User: The target is the bacterial ribonuclease VapC: MTSGLLDTSVVIDWHDPAVVAALPDEMAISAITAAELAAGPLLATTPIEAAKRQARLQEVESRLEPIPFDGAAVRSYGLIVAAVVREGRNPRSRFANLLIAATAHANRLDLYSRNTEDFSGLQTLIRVVAV

The starting design is a 94-residue minibinder: SDELLSEEERIERKVFLLVIDGELYAHIILNGGGVTPQQREILDLLDEADALERQLDNDGDKLSDEEKRRKRRRIQELLERAKRKFEEFKRENQ

The predicted pose of the binder on its target:
């Protein structure tokens, strides 16, 4: 039985059969991903796209209760920032990804992502599974 | 050596800046994207400290030791103020 935290990229594409085939047996999202999904319908440029994003948001809300960003996640975030800075990356432009990774680390979950390069340098802290 | 110690101090300051900045980002997005005056004040302090860090990184070879010391002192003052205000923010928004 596999458990994993899905980043926003996985959730956006989870109707793709290739993505479905790669999902863990038990899955979760962070509160950060939930916030990003909630913004999605508001940022859509067409009514059809807004409707698709709203449907996805409602599906996710019906299936998953987001993991809160709590004190353990804050401590994990500190470790993750330190690792990224020592690698020479600038995390300011990608805070959402690092906050999601901190949630995975604090909860001992593998992180599932379609953009694993966004987490380079963190392999000693979290396992990142390519979808 | 002095060069190694300076680099480690620079890394520690950068980590500290980014930890507070990221925690504020989390508070902002989890509360619907609005930025309060209290949060704005903290972000402004962090932005000034970051700009000074970039000046040290970009122009450090061209700055005198005295100029570098002044910028490092100002960065430390800004980060200490940001930390105090962030802790106050957390208490008031328990």
């Amino acid at each position: 039985m596999t458990s994993g935290l899905l980043d926003t990229s996985v959730v956006i594409d989870w109707h793709d059969p290739a993505v479905v085939a790669a999902l863990p047996d038990e899955m979760a999202i962070s509160a950060i991903t939930a916030a990003e999904l909630a913004a999605g319908p508001l940022l859509a440029t067409t009514p059809i796209e807004a409707a698709k994003r709203q449907a996805r948001l409602q599906e996710v809300e019906s299936r998953l209760e987001p993991i809160p960003f709590d004190g353990a996640a804050v401590r994990s975030y500190g470790l993750i920032v330190a690792a990224v800075v020592r690698e020479g990356r600038n995390p300011r432009s990608r805070f959402a990804n690092l906050l999601i990774a901190a949630t995975a680390h604090a909860n001992r979950l593998d992180l599932y992502s379609r953009n694993t390069e966004d987490f380079s340098g963190l392999q000693t802290l979290i396992r990142v599974v390519a979808v | 050596s002095d060069e190694l110690l300076s680099e480690e101090e620079r890394i520690e300051r950068k980590v500290f800046l980014l930890v507070i900045d990221g925690e504020l980002y989390a508070h902002i997005i989890l509360n619907g994207g609005g930025v309060t005056p209290q949060q704005r004040e903290i972000l402004d302090l962090l932005d000034e400290a970051d700009a000074l860090e970039r000046q040290l990184d970009n122009d450090g070879d061209k700055l005198s030791d005295e100029e570098k010391r002044r910028k490092r002192r100002r960065i430390q003052e800004l980060l200490e103020r940001a930390k105090r205000k962030f802790e106050e923010f957390k208490r008031e928004n328990q």

How does it sit on the target?

Reply: All structures and outcomes here are computed predictions, with no binding measured. The binder's first helix supplies most of the interface. At one end, its E8 forms a salt bridge with target R86, while I11, K14 and V15 cover the target's A82, V85 and R86. Midway, binder L18 lies against target P91, R92 and F95. Farther along, binder Y25, A26, I29 and L30 meet a hydrophobic surface that includes target I32, F69 and L99. Target R92 pairs with binder D21 and with D47 from the second helix.

User: Taking that as the parent sequence, what does K14L do?

Reply: Predicted affinity is far lower. Binder K14 rests against target V85, and with leucine the complex has no reliable pose. Leucine should suit a valine neighbour, so that contact doesn't explain the loss.

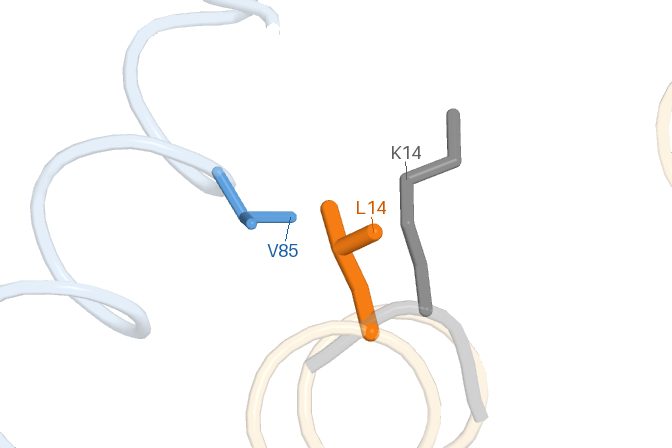
K14L overlaid on the parent's pose near target V85, with the old side chain gray, the new one orange and the target's residues blue. Each close-up shows one of several predicted models, with close polar atoms joined by dashes; only those that persist from model to model count as bonds in the text.

User: What about G22Y?

Reply: It is predicted to weaken binding greatly. Binder G22 just grazes target Y77, F95 and L99, and the candidate cannot be placed confidently. There is probably too little room for a ring.

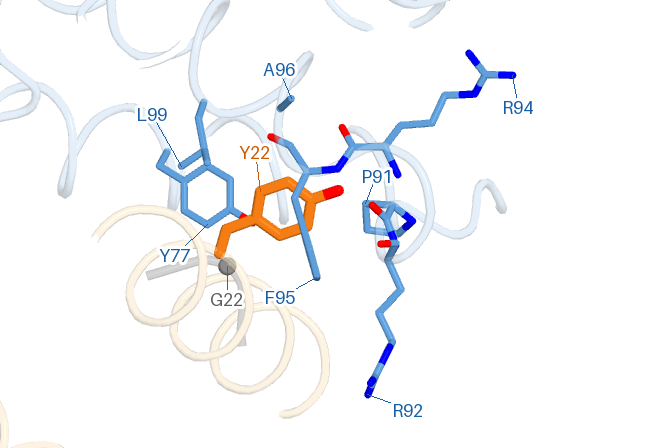
G22Y on the parent's pose, near target Y77, F95 and L99.

User: And L30Y?

Reply: This candidate is predicted to bind much more weakly. Binder L30 nestles against target A31 and I32, where tyrosine may be too bulky, though its placement is uncertain.

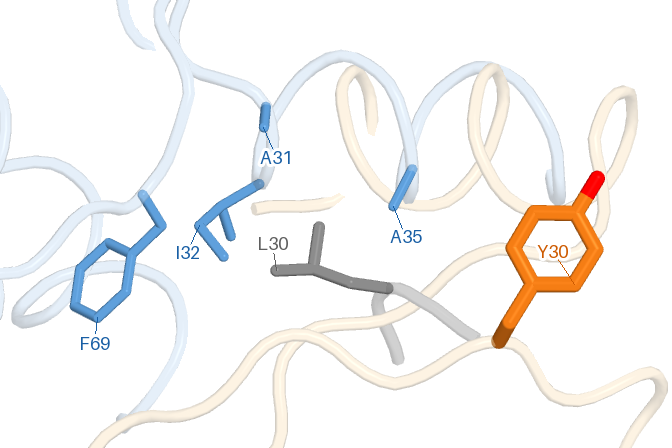
L30Y on the parent's pose, beside target A31, I32, A35 and F69.

User: How do V15R and G22P fare together?

Reply: Predicted affinity is much lower, with no dependable pose. Arginine puts a charge where binder V15 meets target A82 and V85, and proline could distort the first helix. Either might be responsible.

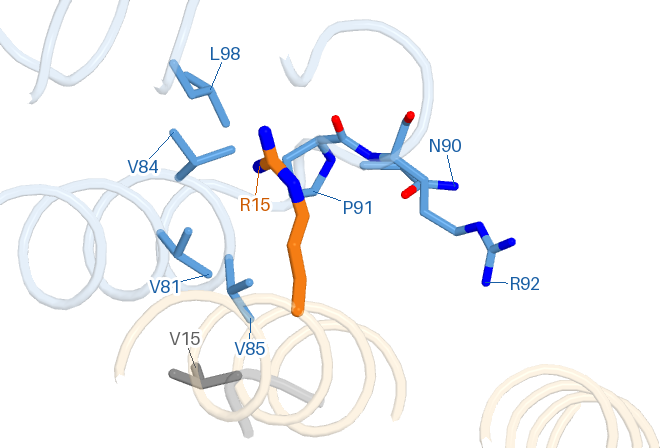
V15R on the parent's pose, near target V81, V85 and P91.

User: What happens with E23Y?

Reply: The mutation is predicted to weaken binding. Binder E23 only brushes target V74 and Y77, and tyrosine yields no trustworthy arrangement, leaving the cause unclear.

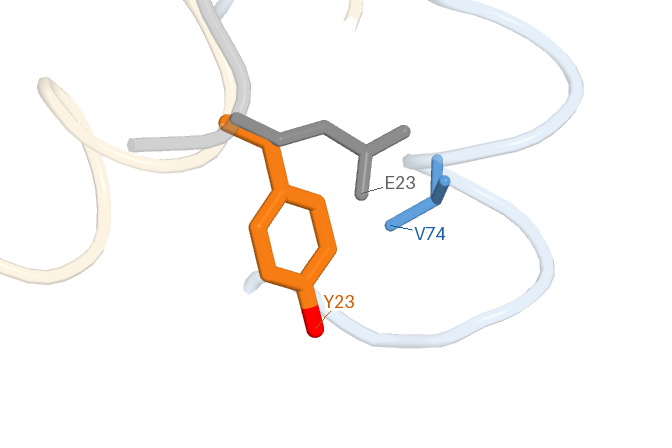
E23Y beside target V74.

User: And E8Q?

Reply: Predicted affinity is far lower, and the docking becomes uncertain. Glutamine keeps the size of binder E8 but lacks the charge for its salt bridge to target R86, suggesting that this pairing helps secure the helix.

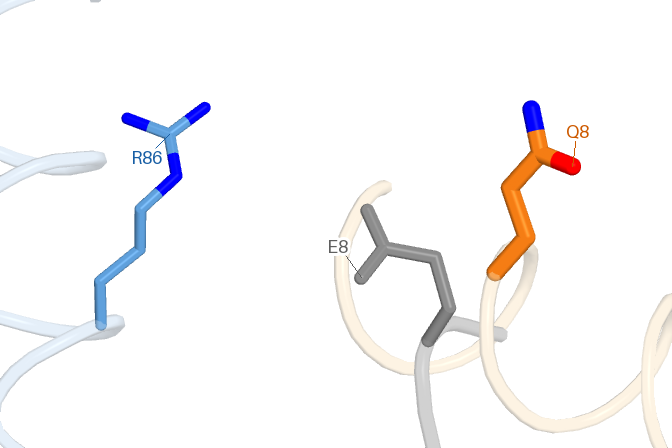
E8Q beside target R86.

User: What does Y25F do?

Reply: It is predicted to weaken binding sharply. Binder Y25 lies across target F95, A96 and L99, whereas the candidate has no settled pose. Only a hydroxyl is removed, and these contacts don't reveal why that matters.

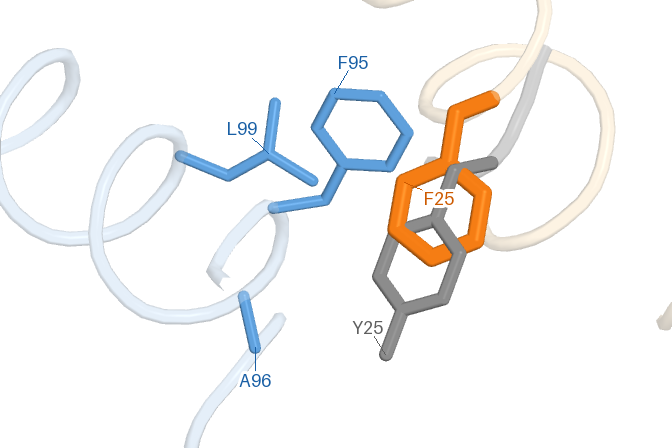
Y25F with target F95, A96 and L99.

User: How about L18Y with D21A?

Reply: Predicted affinity is far higher, and this becomes the parent sequence. Binder Y18 keeps leucine's contacts with target P91, R92 and F95 and adds a backbone hydrogen bond with target Y77. Binder A21 still touches target F95 but gives up the salt bridge to R92. Tyrosine's mix of broad surface and polarity may drive the gain, though this pair alone cannot separate the mutations.

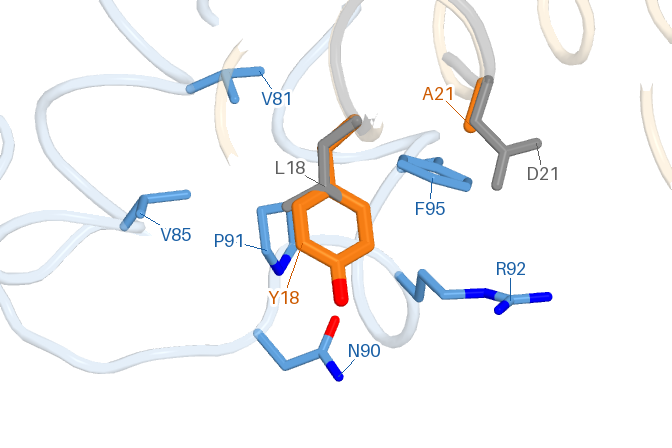
L18Y and D21A among target P91, R92 and F95.

User: What does G22R do on this parent?

Reply: The candidate is predicted to bind far more weakly and has no reliable pose. As with tyrosine, a large side chain probably crowds target Y77, F95 and L99, which glycine only skims.

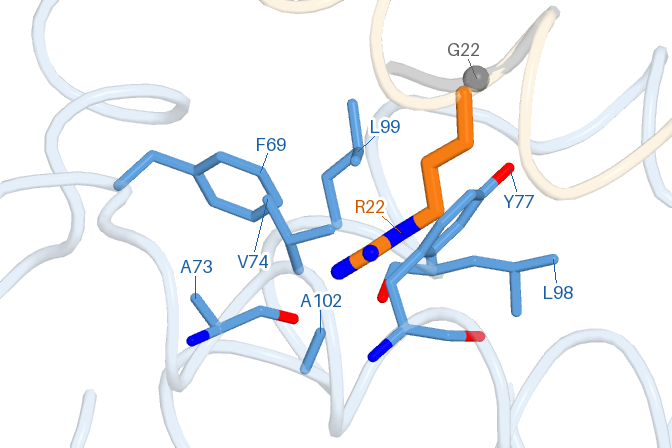
G22R on the parent's pose, near target F69, Y77 and L99.

User: And K14L with V15A?

Reply: Together they are predicted to weaken binding greatly, leaving the placement uncertain. Both original residues touch target V85, and binder V15 also meets target A82. Alanine would cover less of this patch, but K14L was already unfavorable alone, so V15A's share is unknown.

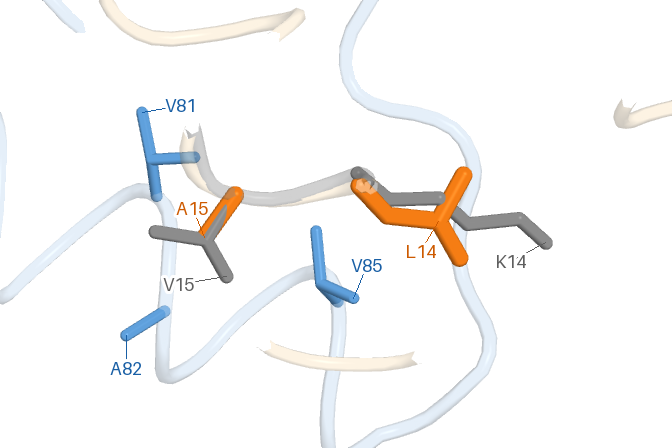
K14L and V15A near target V81, A82 and V85.

User: What about G22A with Y25R?

Reply: Predicted affinity is much lower, with no convincing pose. Alanine adds bulk where the helix passes close to the target, and arginine brings charge toward the target's hydrophobic F95, A96 and L99. Their effects can't be separated.

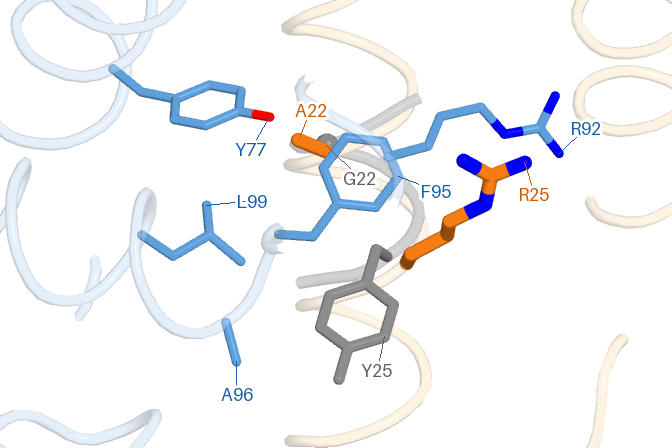
G22A and Y25R on the parent's pose, near target Y77, F95 and L99.

User: What if A21D puts the aspartate back?

Reply: That is predicted to strengthen binding, and it is carried forward. Binder D21 regains the salt bridge to target R92 while still touching F95. On the second helix, D50 gains a hydrogen bond to target N90, and binder R54 no longer holds its like charge close to target R92. This parent sequence differs from the start only by L18Y, so the earlier gain belongs to the tyrosine.

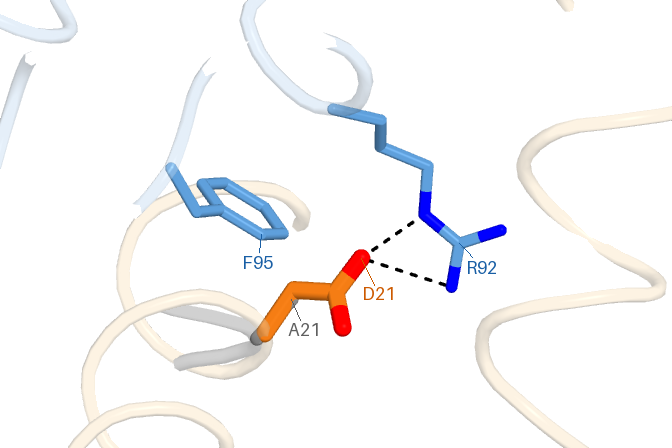
A21D with target R92 and F95.

User: And V19G?

Reply: This candidate is predicted to bind more tightly and becomes the parent sequence. Binder V19 presses on target V81, whereas glycine only skims V81 and Y77. Binder Y18 also loses its contact with target V85. Lost contacts don't explain a gain, though removing the side chain may let the helix settle more comfortably.

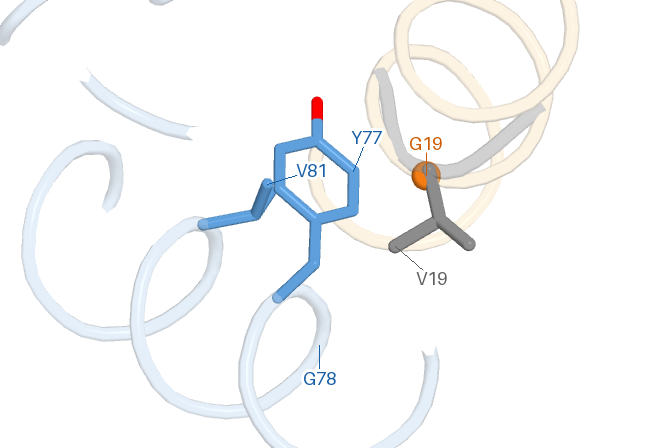
V19G facing target Y77, G78 and V81.

User: How do Y18S and L46W fare?

Reply: Predicted affinity is far lower, and no clear pose emerges. Serine is probably too short to replace binder Y18, which hydrogen bonds with target Y77 and N90 and lies against P91 and R92. Tryptophan could also interfere, since L46 on the binder's second helix sits just beside target R92.

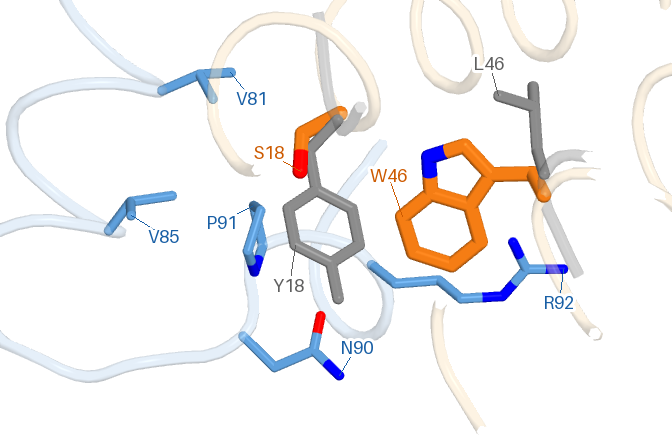
Y18S and L46W near target N90, P91 and R92.

User: What does Y25E do?

Reply: Predicted affinity is about the same, so the parent sequence stays. Glutamate keeps the contact with target F95 but loses A96 and L99. Given Y25F, this tolerance is surprising. Perhaps the present parent depends less on position 25 than the starting design does.

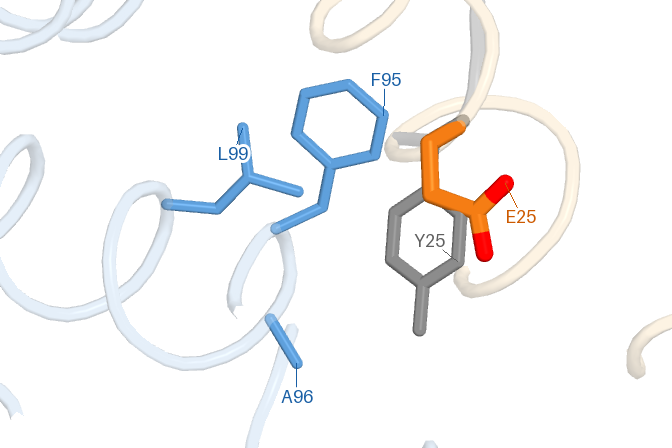
Y25E with target F95, A96 and L99.

User: And R54N?

Reply: It leaves predicted binding essentially unchanged and is not kept. At this second-helix position, arginine and asparagine both only graze target N90, so little seems to be at stake.

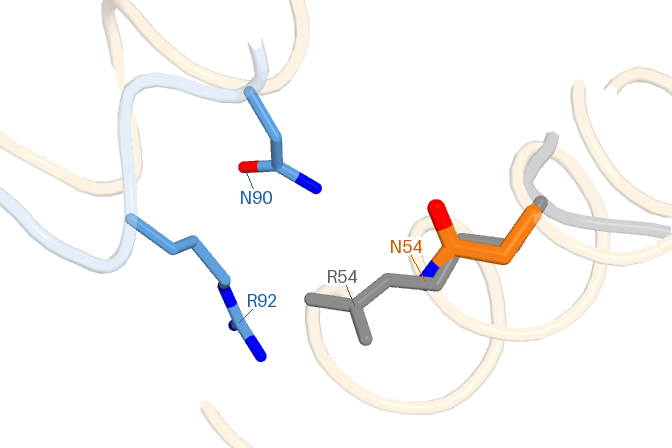
R54N near target N90 and R92.

User: What about Y25N with R54Y?

Reply: Predicted affinity holds roughly level, and the parent sequence is retained. Binder N25 touches only target F95, and binder Y54 makes no lasting contact. Binder Y18 trades its backbone hydrogen bond with target Y77 for contact with V81 and V85. Binder D21 shifts its packing from target F95 to R92, while binder D50 stops packing there. These changes may offset one another.

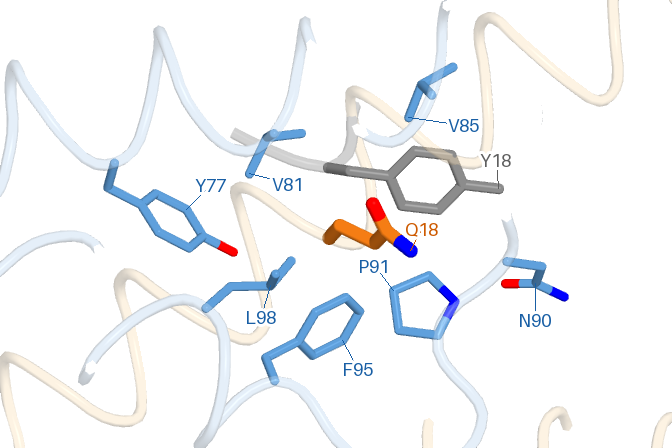
Y18Q near target Y77, N90 and P91.

User: And Y18Q, which comes just before that pair in the series, on the same parent?

Reply: It is predicted to weaken binding greatly, with no dependable pose. Glutamine can form hydrogen bonds but lacks the ring that binder Y18 lays against target N90, P91 and R92. With leucine also inferior, the site appears to favor an aromatic surface and a polar tip together.

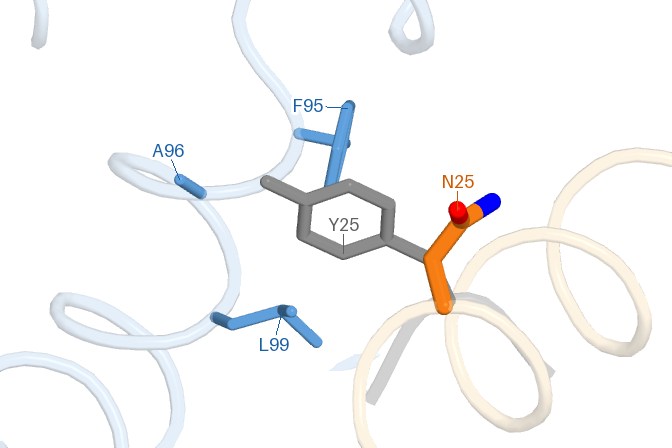
Y25N with target F95, A96 and L99.

User: What does E23L do?

Reply: Predicted affinity is little changed, so the mutation is not adopted. Binder E23 rests on target V74, and leucine reaches F69 and Y77 as well. However, binder A26 loses its contact with target F69, so the packing may simply be redistributed.

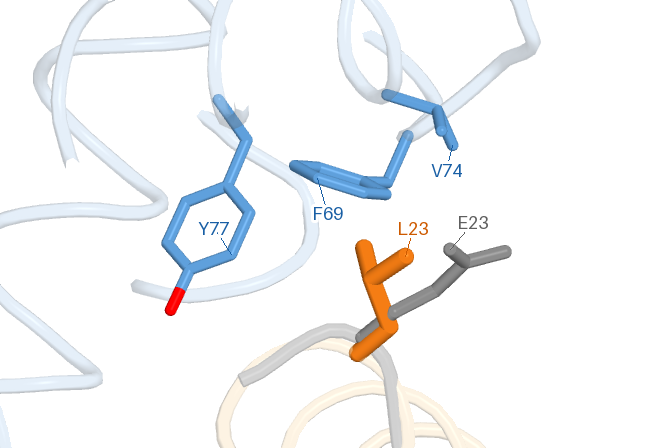
E23L with target F69, V74 and Y77.

User: Which candidate is best overall?

Reply: The one carrying L18Y and V19G, with D21 restored, is predicted to bind far more tightly than the start and has a confidently modelled interface: SDELLSEEERIERKVFLYGIDGELYAHIILNGGGVTPQQREILDLLDEADALERQLDNDGDKLSDEEKRRKRRRIQELLERAKRKFEEFKRENQ

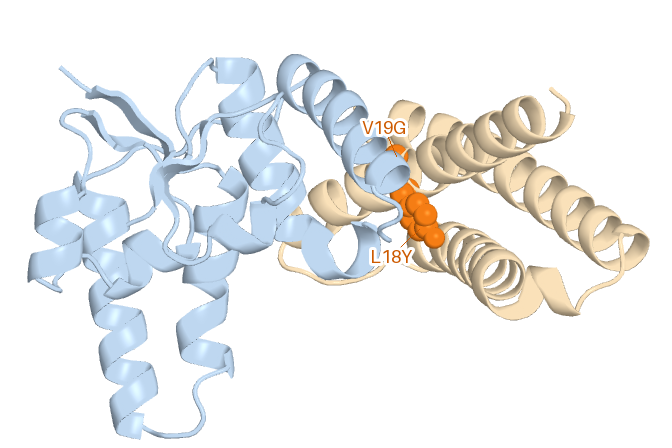
The whole complex, with the target pale blue, the binder pale orange and the changes from the start as orange spheres.

User: What does this target want from a binder?

Reply: The predictions favor a helix anchored by tyrosine at binder position 18, lying against target P91 and R92 and hydrogen bonding with Y77 and N90. They favor acidic partners for the target's arginines: binder E8 for R86, and binder D21, D47 and D50 for R92. Binder I11, K14 and V15 cover the patch around target V85, while binder A26, I29 and L30 supply compact hydrophobic side chains at the other end.

Glycine is preferred at binder positions 19 and 22, probably because it allows a close approach. In the best design, positions 23, 25 and 54 accept some substitutions, although 23 and 25 are sensitive in the starting design. The predictions argue against bulk at binder position 22, tyrosine at 30, leucine at 14, neutralizing E8 or D21, and giving up the ring at 18.